Designing a nanobody against an SMc04008-like domain-containing protein

A surface rich in charged side chains is well solvated, so a binder must compensate for the water it displaces. This mostly helical site on an SMc04008-like domain-containing protein posed that problem, mixing carboxylates and arginines with nonpolar side chains.

Target sequence: MDDQTRIELEAAAFRTLRAHLMEKRTDVQNIDLMNLAGFCRNCLSRWYQEAANERGIDMSKDEAREIYYGMPYDDWKAQNQTAASAEQQRDFKKSFAENVGDKG

Starting nanobody (VHH): QVQLQESGGGLVQPGGSLRLSCAASGFTSITLNMYWVRQAPEKGLEWVSTINIIFGTTYYKDSVKGRFTVSRDNAKNTLYLQMNSLKPEDAAQYYCATYFGRKDTSSYRGQGTQVTVSS

Here is the predicted structure of the unmutated complex.
Amino acid sequence: MDDQTRIELEAAAFRTLRAHLMEKRTDVQNIDLMNLAGFCRNCLSRWYQEAANERGIDMSKDEAREIYYGMPYDDWKAQNQTAASAEQQRDFKKSFAENVGDKG
Amino acid sequence: QVQLQESGGGLVQPGGSLRLSCAASGFTSITLNMYWVRQAPEKGLEWVSTINIIFGTTYYKDSVKGRFTVSRDNAKNTLYLQMNSLKPEDAAQYYCATYFGRKDTSSYRGQGTQVTVSS
Repeated sequence: MDDQTRIELEAAAFRTLRAHLMEKRTDVQNIDLMNLAGFCRNCLSRWYQEAANERGIDMSKDEAREIYYGMPYDDWKAQNQTAASAEQQRDFKKSFAENVGDKG
Repeated sequence: QVQLQESGGGLVQPGGSLRLSCAASGFTSITLNMYWVRQAPEKGLEWVSTINIIFGTTYYKDSVKGRFTVSRDNAKNTLYLQMNSLKPEDAAQYYCATYFGRKDTSSYRGQGTQVTVSS
């Protein structure tokens, strides 16, 4: 398998992951993903931003979120997320510190 | 680079319908979504709907969901917005765009088409 084909396969896998989280599993909250797996949709958008910046493409956090979410992030939250319980918020603080920390 | 031209605006009564068109060309390899956005007098740009140009997946602002339908004719590189059950709050200049960021994105959208809803 040549490098171009491998890159295309990896990109297709990422697009499938994005579509799964954005279209099939909108019921899964970002806080639940973070508490379970240590990353969420926001992490995926941040990783996209970091890859862009590494290649000299100036991309802000909000621009990357828009690309990933396909809409303004606040609109997506209003449509898809519910209020977090106190237990979820406590678990989130721990998971965020462990998996994201100062990255933000 | 990207060339966009909106058309199909006009004057309708509340409850009426309009179909907007956007002729598009010059897409780049990073163009993933096309958007409809709108701007009412003395207001900022408001996101209305999105279509992913690869998979055709659509998203809508809650206030227009069920009333508006975005679609694309790939053969003609044309984006459409079917607007039904129009309300006075839908009156605005409507733009299609290939990028919707926080900065001025005028180079990523067309000149717009006016939708007016009044009795």

All structures and binding effects were computed, not measured. Numbering runs sequentially along each chain and follows no antibody scheme. Each candidate was made by mutating the baseline, the best binder so far.

1. Under Tyr35→Glu, Phe55→Leu, Thr57→Asn and Tyr99→Phe, the predicted interface became weaker. The mutations spanned all three binding loops (CDRs), adding a charge and removing aromatic surface. Neither this candidate nor the starting nanobody could be placed reliably on the target, so contacts offered no explanation.

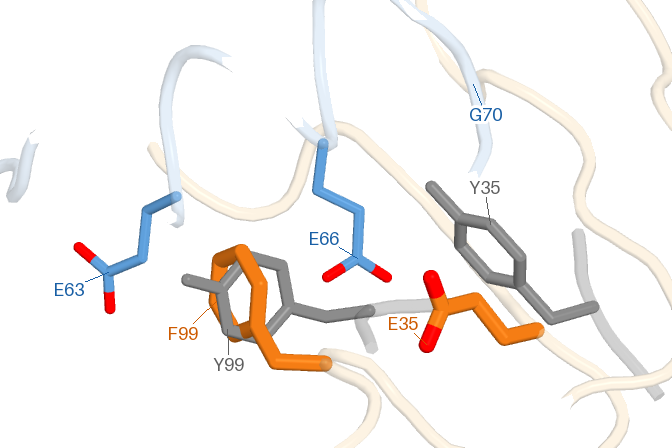
Tyr99→Phe and Tyr35→Glu near target Glu63, Glu66 and Gly70, with old side chains gray, new ones orange and target residues blue. The close-ups each come from a single predicted structure, whose polar contacts are dashed; the text counts only contacts that most of the models share.

2. The candidate with Leu32→Phe, Thr50→Leu, Tyr99→Phe and Phe100→Val was predicted to bind worse. It removed hydroxyls from CDR2 and CDR3 and redistributed hydrophobic bulk. Its placement was also uncertain, and the starting sequence remained the baseline.

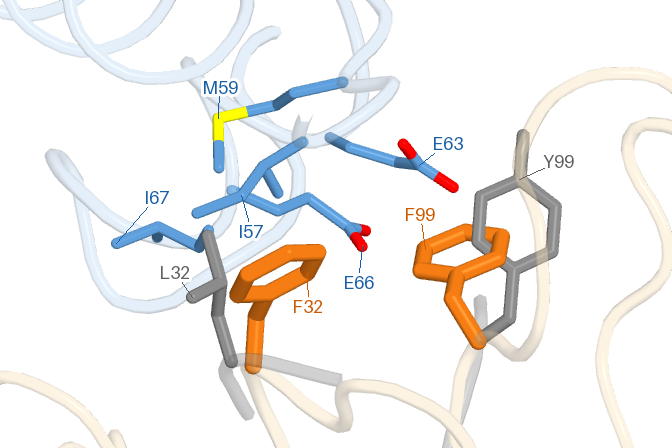
Tyr99→Phe and Leu32→Phe, overlaid near target Met59, Glu63, Glu66 and Ile67.

3. With Phe100→Met in CDR3, the binder ended up with about the same predicted binding. The flexible thioether only grazed target Glu63 and Glu66, and the mutation was not kept.

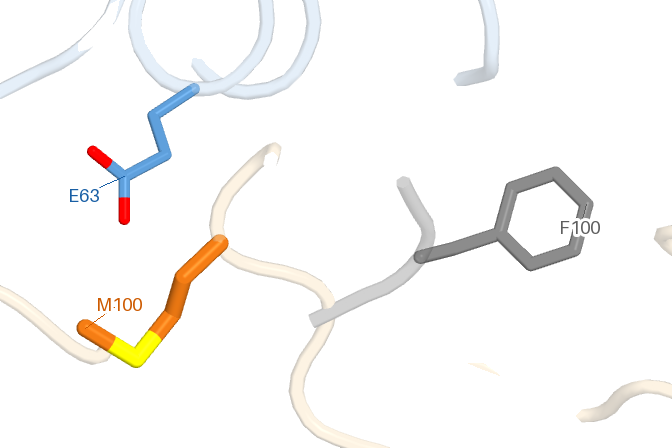
Phe100→Met, overlaid beside target Glu63.

4. When introduced into CDR3, Gly101→Tyr improved predicted binding. The nanobody now had a defined position, with the new residue lying against target Asp62, Glu66 and Pro72 and its backbone hydrogen-bonding to Glu66. Either the added surface or a less flexible backbone may have helped. This became the baseline.

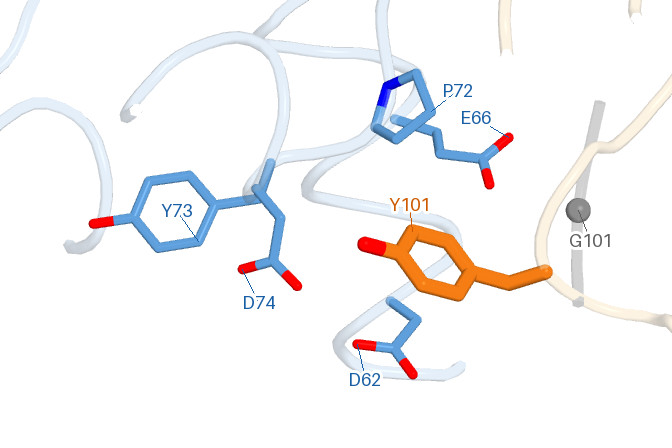
Gly101→Tyr with target Asp62, Glu66 and Pro72.

5. Under Tyr59→Asn and Phe100→Arg, the modelled interface weakened. In the baseline, Tyr59 of CDR2 hydrogen-bonded to target Arg18 and Glu23 and rested on Met71. Binder Phe100 met target Pro72 and bonded through its backbone to Glu66. The candidate had no dependable placement, and neither mutation could be blamed separately.

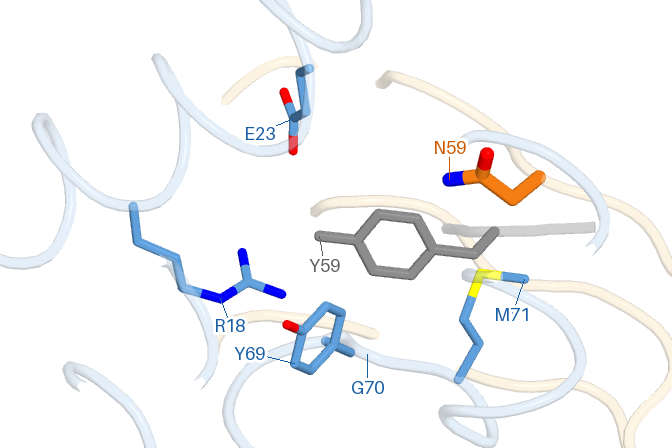
Tyr59→Asn with target Arg18, Glu23 and Met71.

6. The Asn33→Val, Tyr59→Met candidate bound worse in the calculation. Asn33 in CDR1 had only brushed target Glu66, Ile67 and Gly70. Both mutations exchanged hydrogen-bonding groups for nonpolar ones, perhaps a poor trade on this polar surface, but the new geometry was too uncertain to tell.

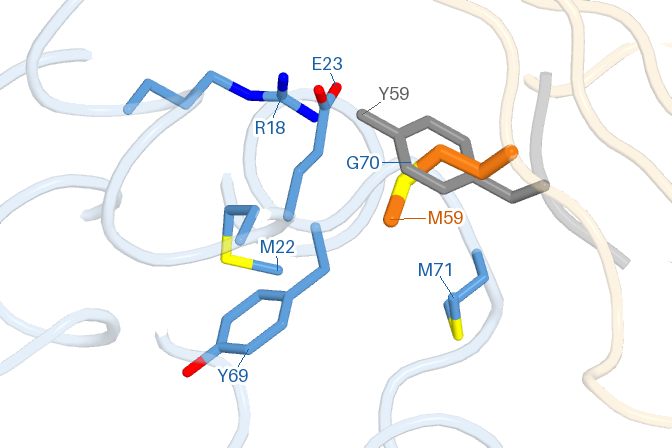
Tyr59→Met with target Arg18, Glu23 and Met71.

7. With Tyr101→Lys, the binder ended up with poorer predicted binding. The ring that had met target Asp62, Glu66 and Pro72 was gone, and the complex was no longer well defined. A positive charge near carboxylates was evidently not enough.

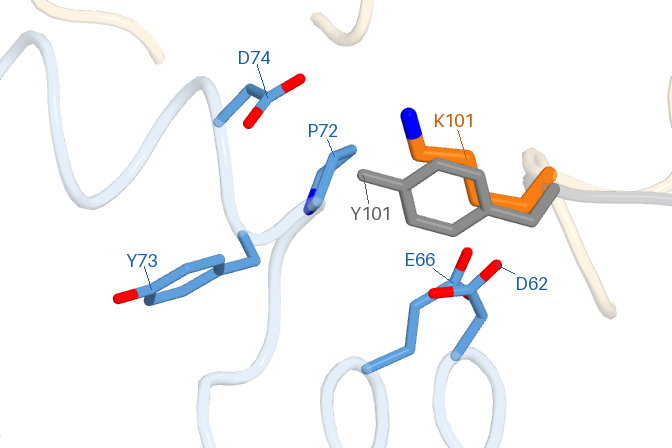
Tyr101→Lys, overlaid near target Asp62, Glu66 and Pro72.

8. Introduced at the same position, Tyr101→Arg impaired predicted binding, again leaving the placement uncertain. Together with lysine, it suggested that long, flexible cations could not replace the packing of binder Tyr101, which stayed in the baseline.

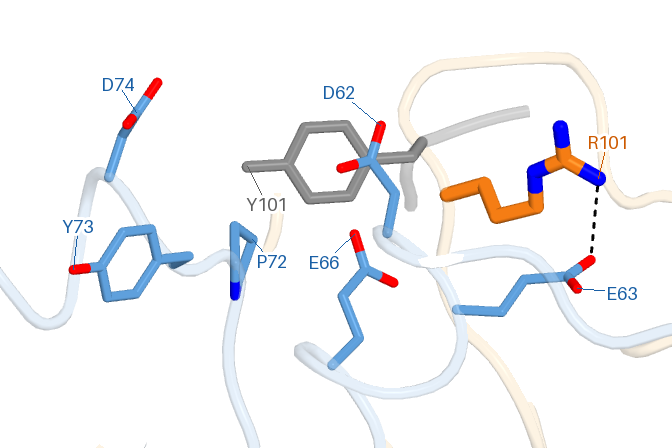
Tyr101→Arg with target Asp62, Glu63, Glu66 and Pro72.

9. Under Thr57→Tyr in CDR2, the computed interface became neither stronger nor weaker. Threonine had sat against target Glu23, whereas the larger ring only skimmed it. The extra bulk seemed to offer nothing, and the baseline stood.

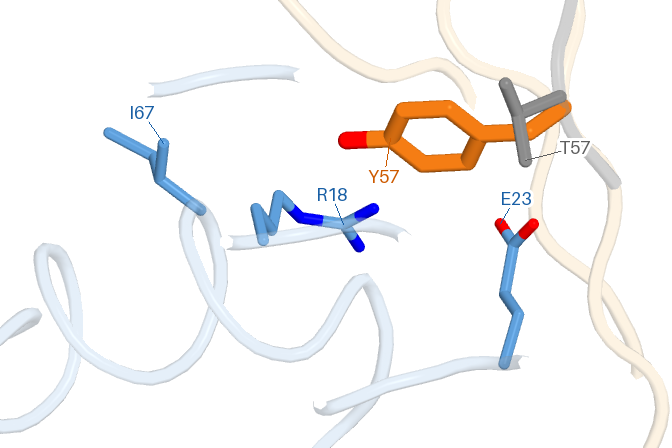
Thr57→Tyr with target Arg18, Glu23 and Ile67.

10. The Leu32→Tyr, Thr57→Asp candidate was predicted to bind better. In CDR1, leucine had scarcely reached target Ile67, while tyrosine lay against it and hydrogen-bonded to target Tyr48. Binder residue 57 exchanged its contact with target Glu23 for a salt bridge to Arg15. Either gain could have outweighed the loss of a hydrogen bond from the backbone of binder Tyr60 to target Gln79. Both mutations were carried forward.

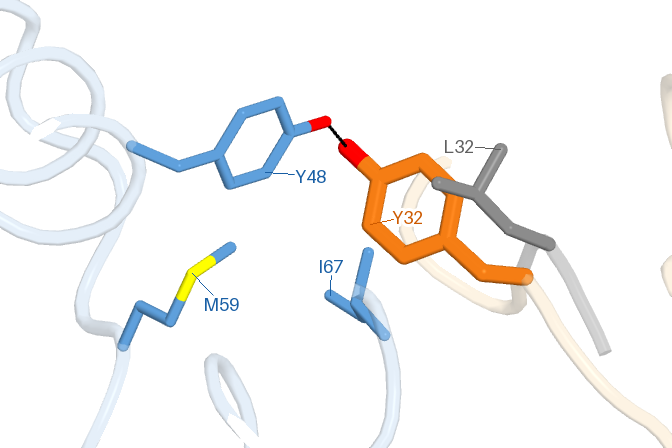
Leu32→Tyr with target Tyr48, Met59 and Ile67.

11. With Tyr32→Leu and Tyr99→His, the binder ended up binding worse in the model. The reversion gave up the bond to target Tyr48 and most of the contact with Ile67, while the smaller ring at binder position 99 hardly reached target Glu66. Hydrogen bonds to target Gln79 also rearranged. Reduced packing at either mutated position could have been responsible.

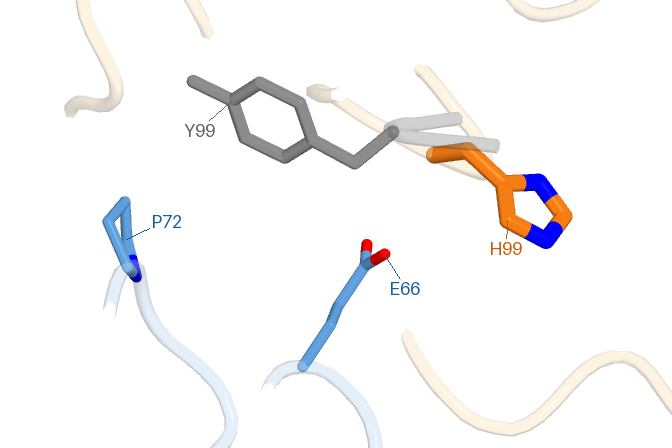
Tyr99→His with target Glu66 and Pro72.

12. Introduced together, Tyr32→Trp, Asn33→Tyr, Phe55→Trp and Phe100→Leu severely impaired predicted binding. The first three enlarged residues already in use: binder Tyr32 had met target Tyr48 and Ile67, binder Asn33 had bonded to the backbone of target Glu66, and binder Phe55 had leaned on target Arg15. Crowding was a plausible cause, though no reliable structure emerged to show it.

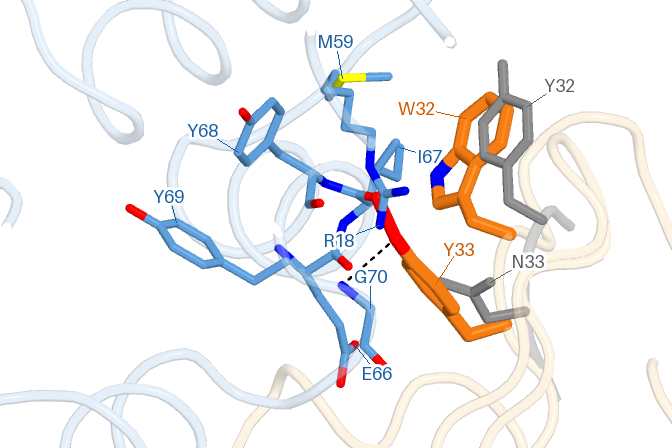
Asn33→Tyr and Tyr32→Trp with target Met59, Glu66, Ile67 and Gly70.

13. Under Phe100→Met, now in a different background, the predicted interface became weaker. Phenylalanine had no persistent target contact in this baseline, whereas methionine touched target Glu66, Met71 and Pro72 and bonded through its backbone to Glu66. A backbone bond to target Gln79 also shifted from binder Asp62 to Tyr60. These contacts did not explain the decline, and phenylalanine stayed.

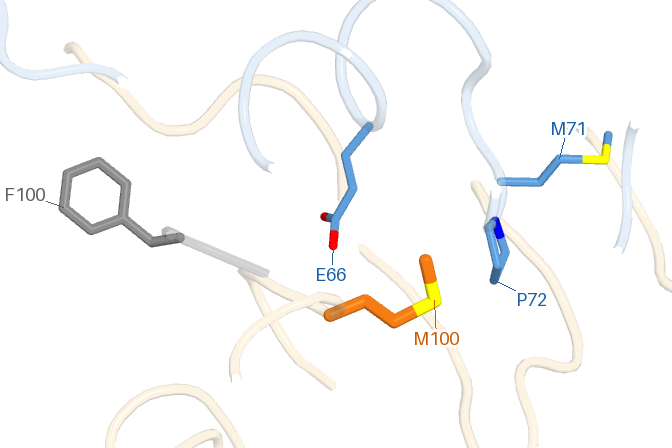
Phe100→Met, overlaid near target Glu66, Met71 and Pro72.

14. The candidate with Tyr59→Asn alone was predicted to bind better. The shorter amide gave up a hydrogen bond to target Arg18 for one to the backbone of Gly70, while staying against Met71. Elsewhere, binder Asn52 gained a bond to the backbone of target Ile67, although binder Thr50 lost its bond to target Gly70 and binder Lys61 its salt bridge to target Asp75. CDR2 may have fitted the target's main chain better. A mutation discarded as part of candidate 5 thus entered the baseline.

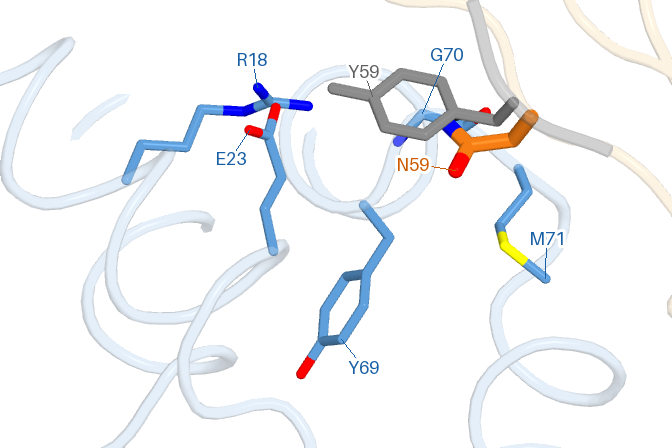
Tyr59→Asn with target Arg18, Gly70 and Met71.

15. With Tyr99→Asn, Phe100→Met and Arg102→Gly, the binder ended up with better predicted binding. In CDR3, Asn99 replaced glancing contacts with a hydrogen bond to target Glu66, while residue 100 left target Pro72 and just reached Glu63. Where arginine had made no lasting contact, the backbone of binder Gly102 bonded to target Glu63 and to the backbone of Asp58. Binder Tyr101 now lay against target Ile57, Met59 and Glu63, suggesting that the loop had resettled as a unit. All three mutations were kept.

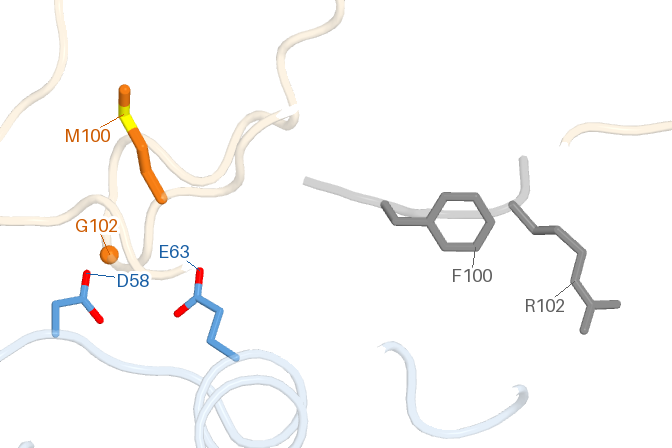
Arg102→Gly and Phe100→Met, overlaid near target Asp58 and Glu63.

16. When introduced into this binder, Asn99→Pro greatly impaired predicted binding. The bond to target Glu66 vanished, and binder Tyr101, Lys103 and Thr105 lost contacts with target Ile57, Asp58 and Glu63, respectively. Proline restricts the backbone and cannot donate a hydrogen bond, so it probably distorted CDR3 beyond its own position.

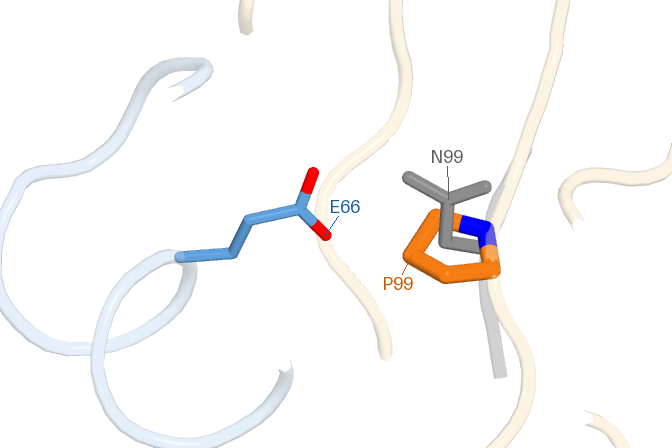
Asn99→Pro beside target Glu66.

17. Under Asn52→Gly, Ile54→Leu and Met100→Phe, the modelled interface became much weaker. Removing the amide from CDR2 cost the bond to the backbone of target Ile67 and the contact with Gly70. Binder Leu54 still met target Ile67 and added Tyr48, and binder Phe100 regained target Pro72. Losing the asparagine was a likely cause, but it was not tested alone.

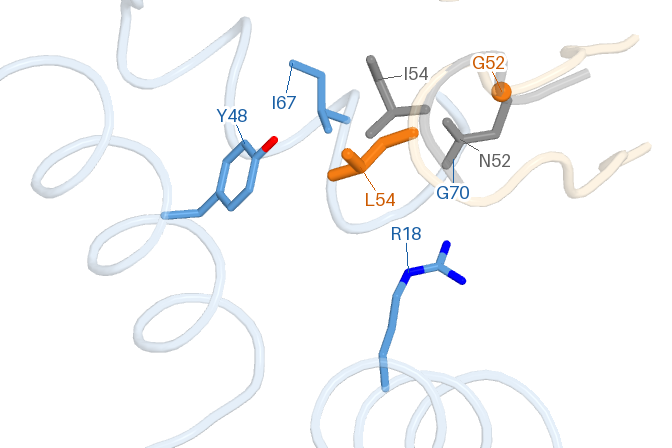
Ile54→Leu and Asn52→Gly with target Tyr48, Ile67 and Gly70.

18. The candidate with Tyr35→Ala, Gly56→Asp, Tyr101→Ala and Gly102→Arg was predicted to bind better. Binder residue 35 made no stable contact before or after, and the new Asp56 only brushed target Arg15. Binder Ala101 left target Ile57 and Met59 to sit against Asp62, Glu63 and Glu66. Binder Arg102 formed a salt bridge with target Glu63 and bonded to the backbone of Asp58. Target Glu66 lost its bond to binder Asn99 but gained bonds to the backbones of Met100 and Ala101. The small alanine may have let the loop settle against the acidic helix, though no mutation was isolated. All four were carried forward.

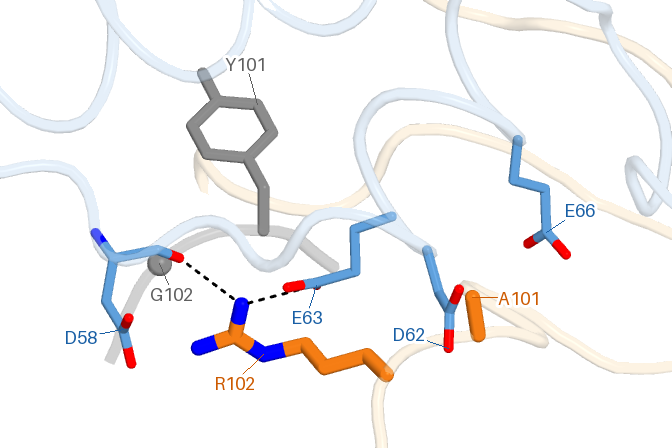
Tyr101→Ala and Gly102→Arg, overlaid near target Asp58, Asp62, Glu63 and Glu66.

19. With Tyr32→Met, the binder ended up with worse predicted binding. The tyrosine had by now lain across target Glu63, Glu66 and Ile67 and hydrogen-bonded to Glu66, whereas methionine held no lasting contact. A rigid ring with a polar tip apparently suited this mixed surface better, so tyrosine stayed.

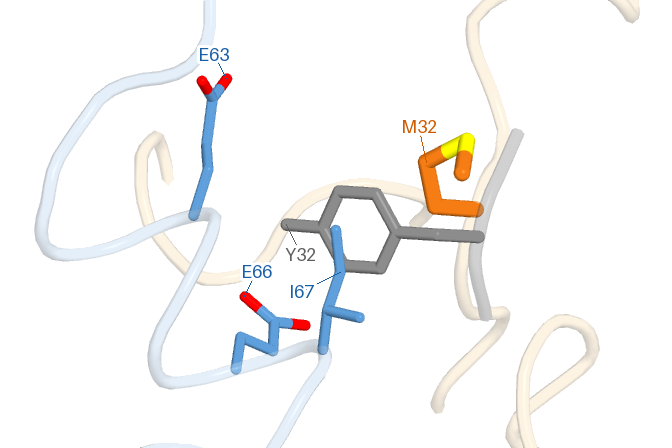
Tyr32→Met with target Glu63, Glu66 and Ile67.

Candidate 18 was the best overall, with a confidently modelled interface and far better predicted binding than the start. Its net mutations were Leu32→Tyr, Tyr35→Ala, Gly56→Asp, Thr57→Asp, Tyr59→Asn, Tyr99→Asn, Phe100→Met and Gly101→Ala.

Final sequence: QVQLQESGGGLVQPGGSLRLSCAASGFTSITYNMAWVRQAPEKGLEWVSTINIIFDDTNYKDSVKGRFTVSRDNAKNTLYLQMNSLKPEDAAQYYCATNMARKDTSSYRGQGTQVTVSS

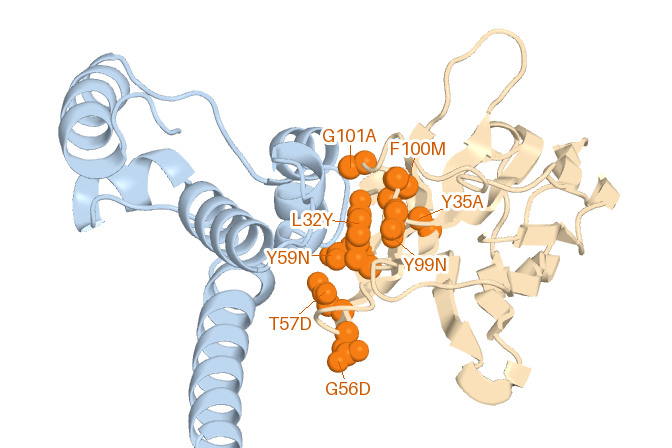
The final complex, with the target pale blue, the binder pale orange and side chains that differ from the start as orange spheres.

Against the target's acidic helix, the predictions favored tyrosine at binder position 32, a preference tested alone, beside a small polar Asn33. They also favored a CDR3 that offered its backbone to target Glu66. The best combination did this with Met100 and a compact Ala101, while its Arg102 paired with target Glu63.

In CDR2, the predictions favored short amides at 52 and 59, bonded to the main chain of target Ile67 and Gly70, with the more direct evidence at 59. Nonpolar binder Ile54 and Phe55 covered target Ile67, and binder Asp57 finally paired with target Arg18, despite the like charge of nearby Glu23. The framework, never varied, supplied Trp47 against target Met71, Pro72 and Asp75, and its own Asp62 against target Gln79.

The predictions disfavored long cations at binder position 101, proline at 99, methionine at 32, and a combination that enlarged 32, 33 and 55 together. Position 100 depended on its background, and extra contacts there did not ensure better predicted binding.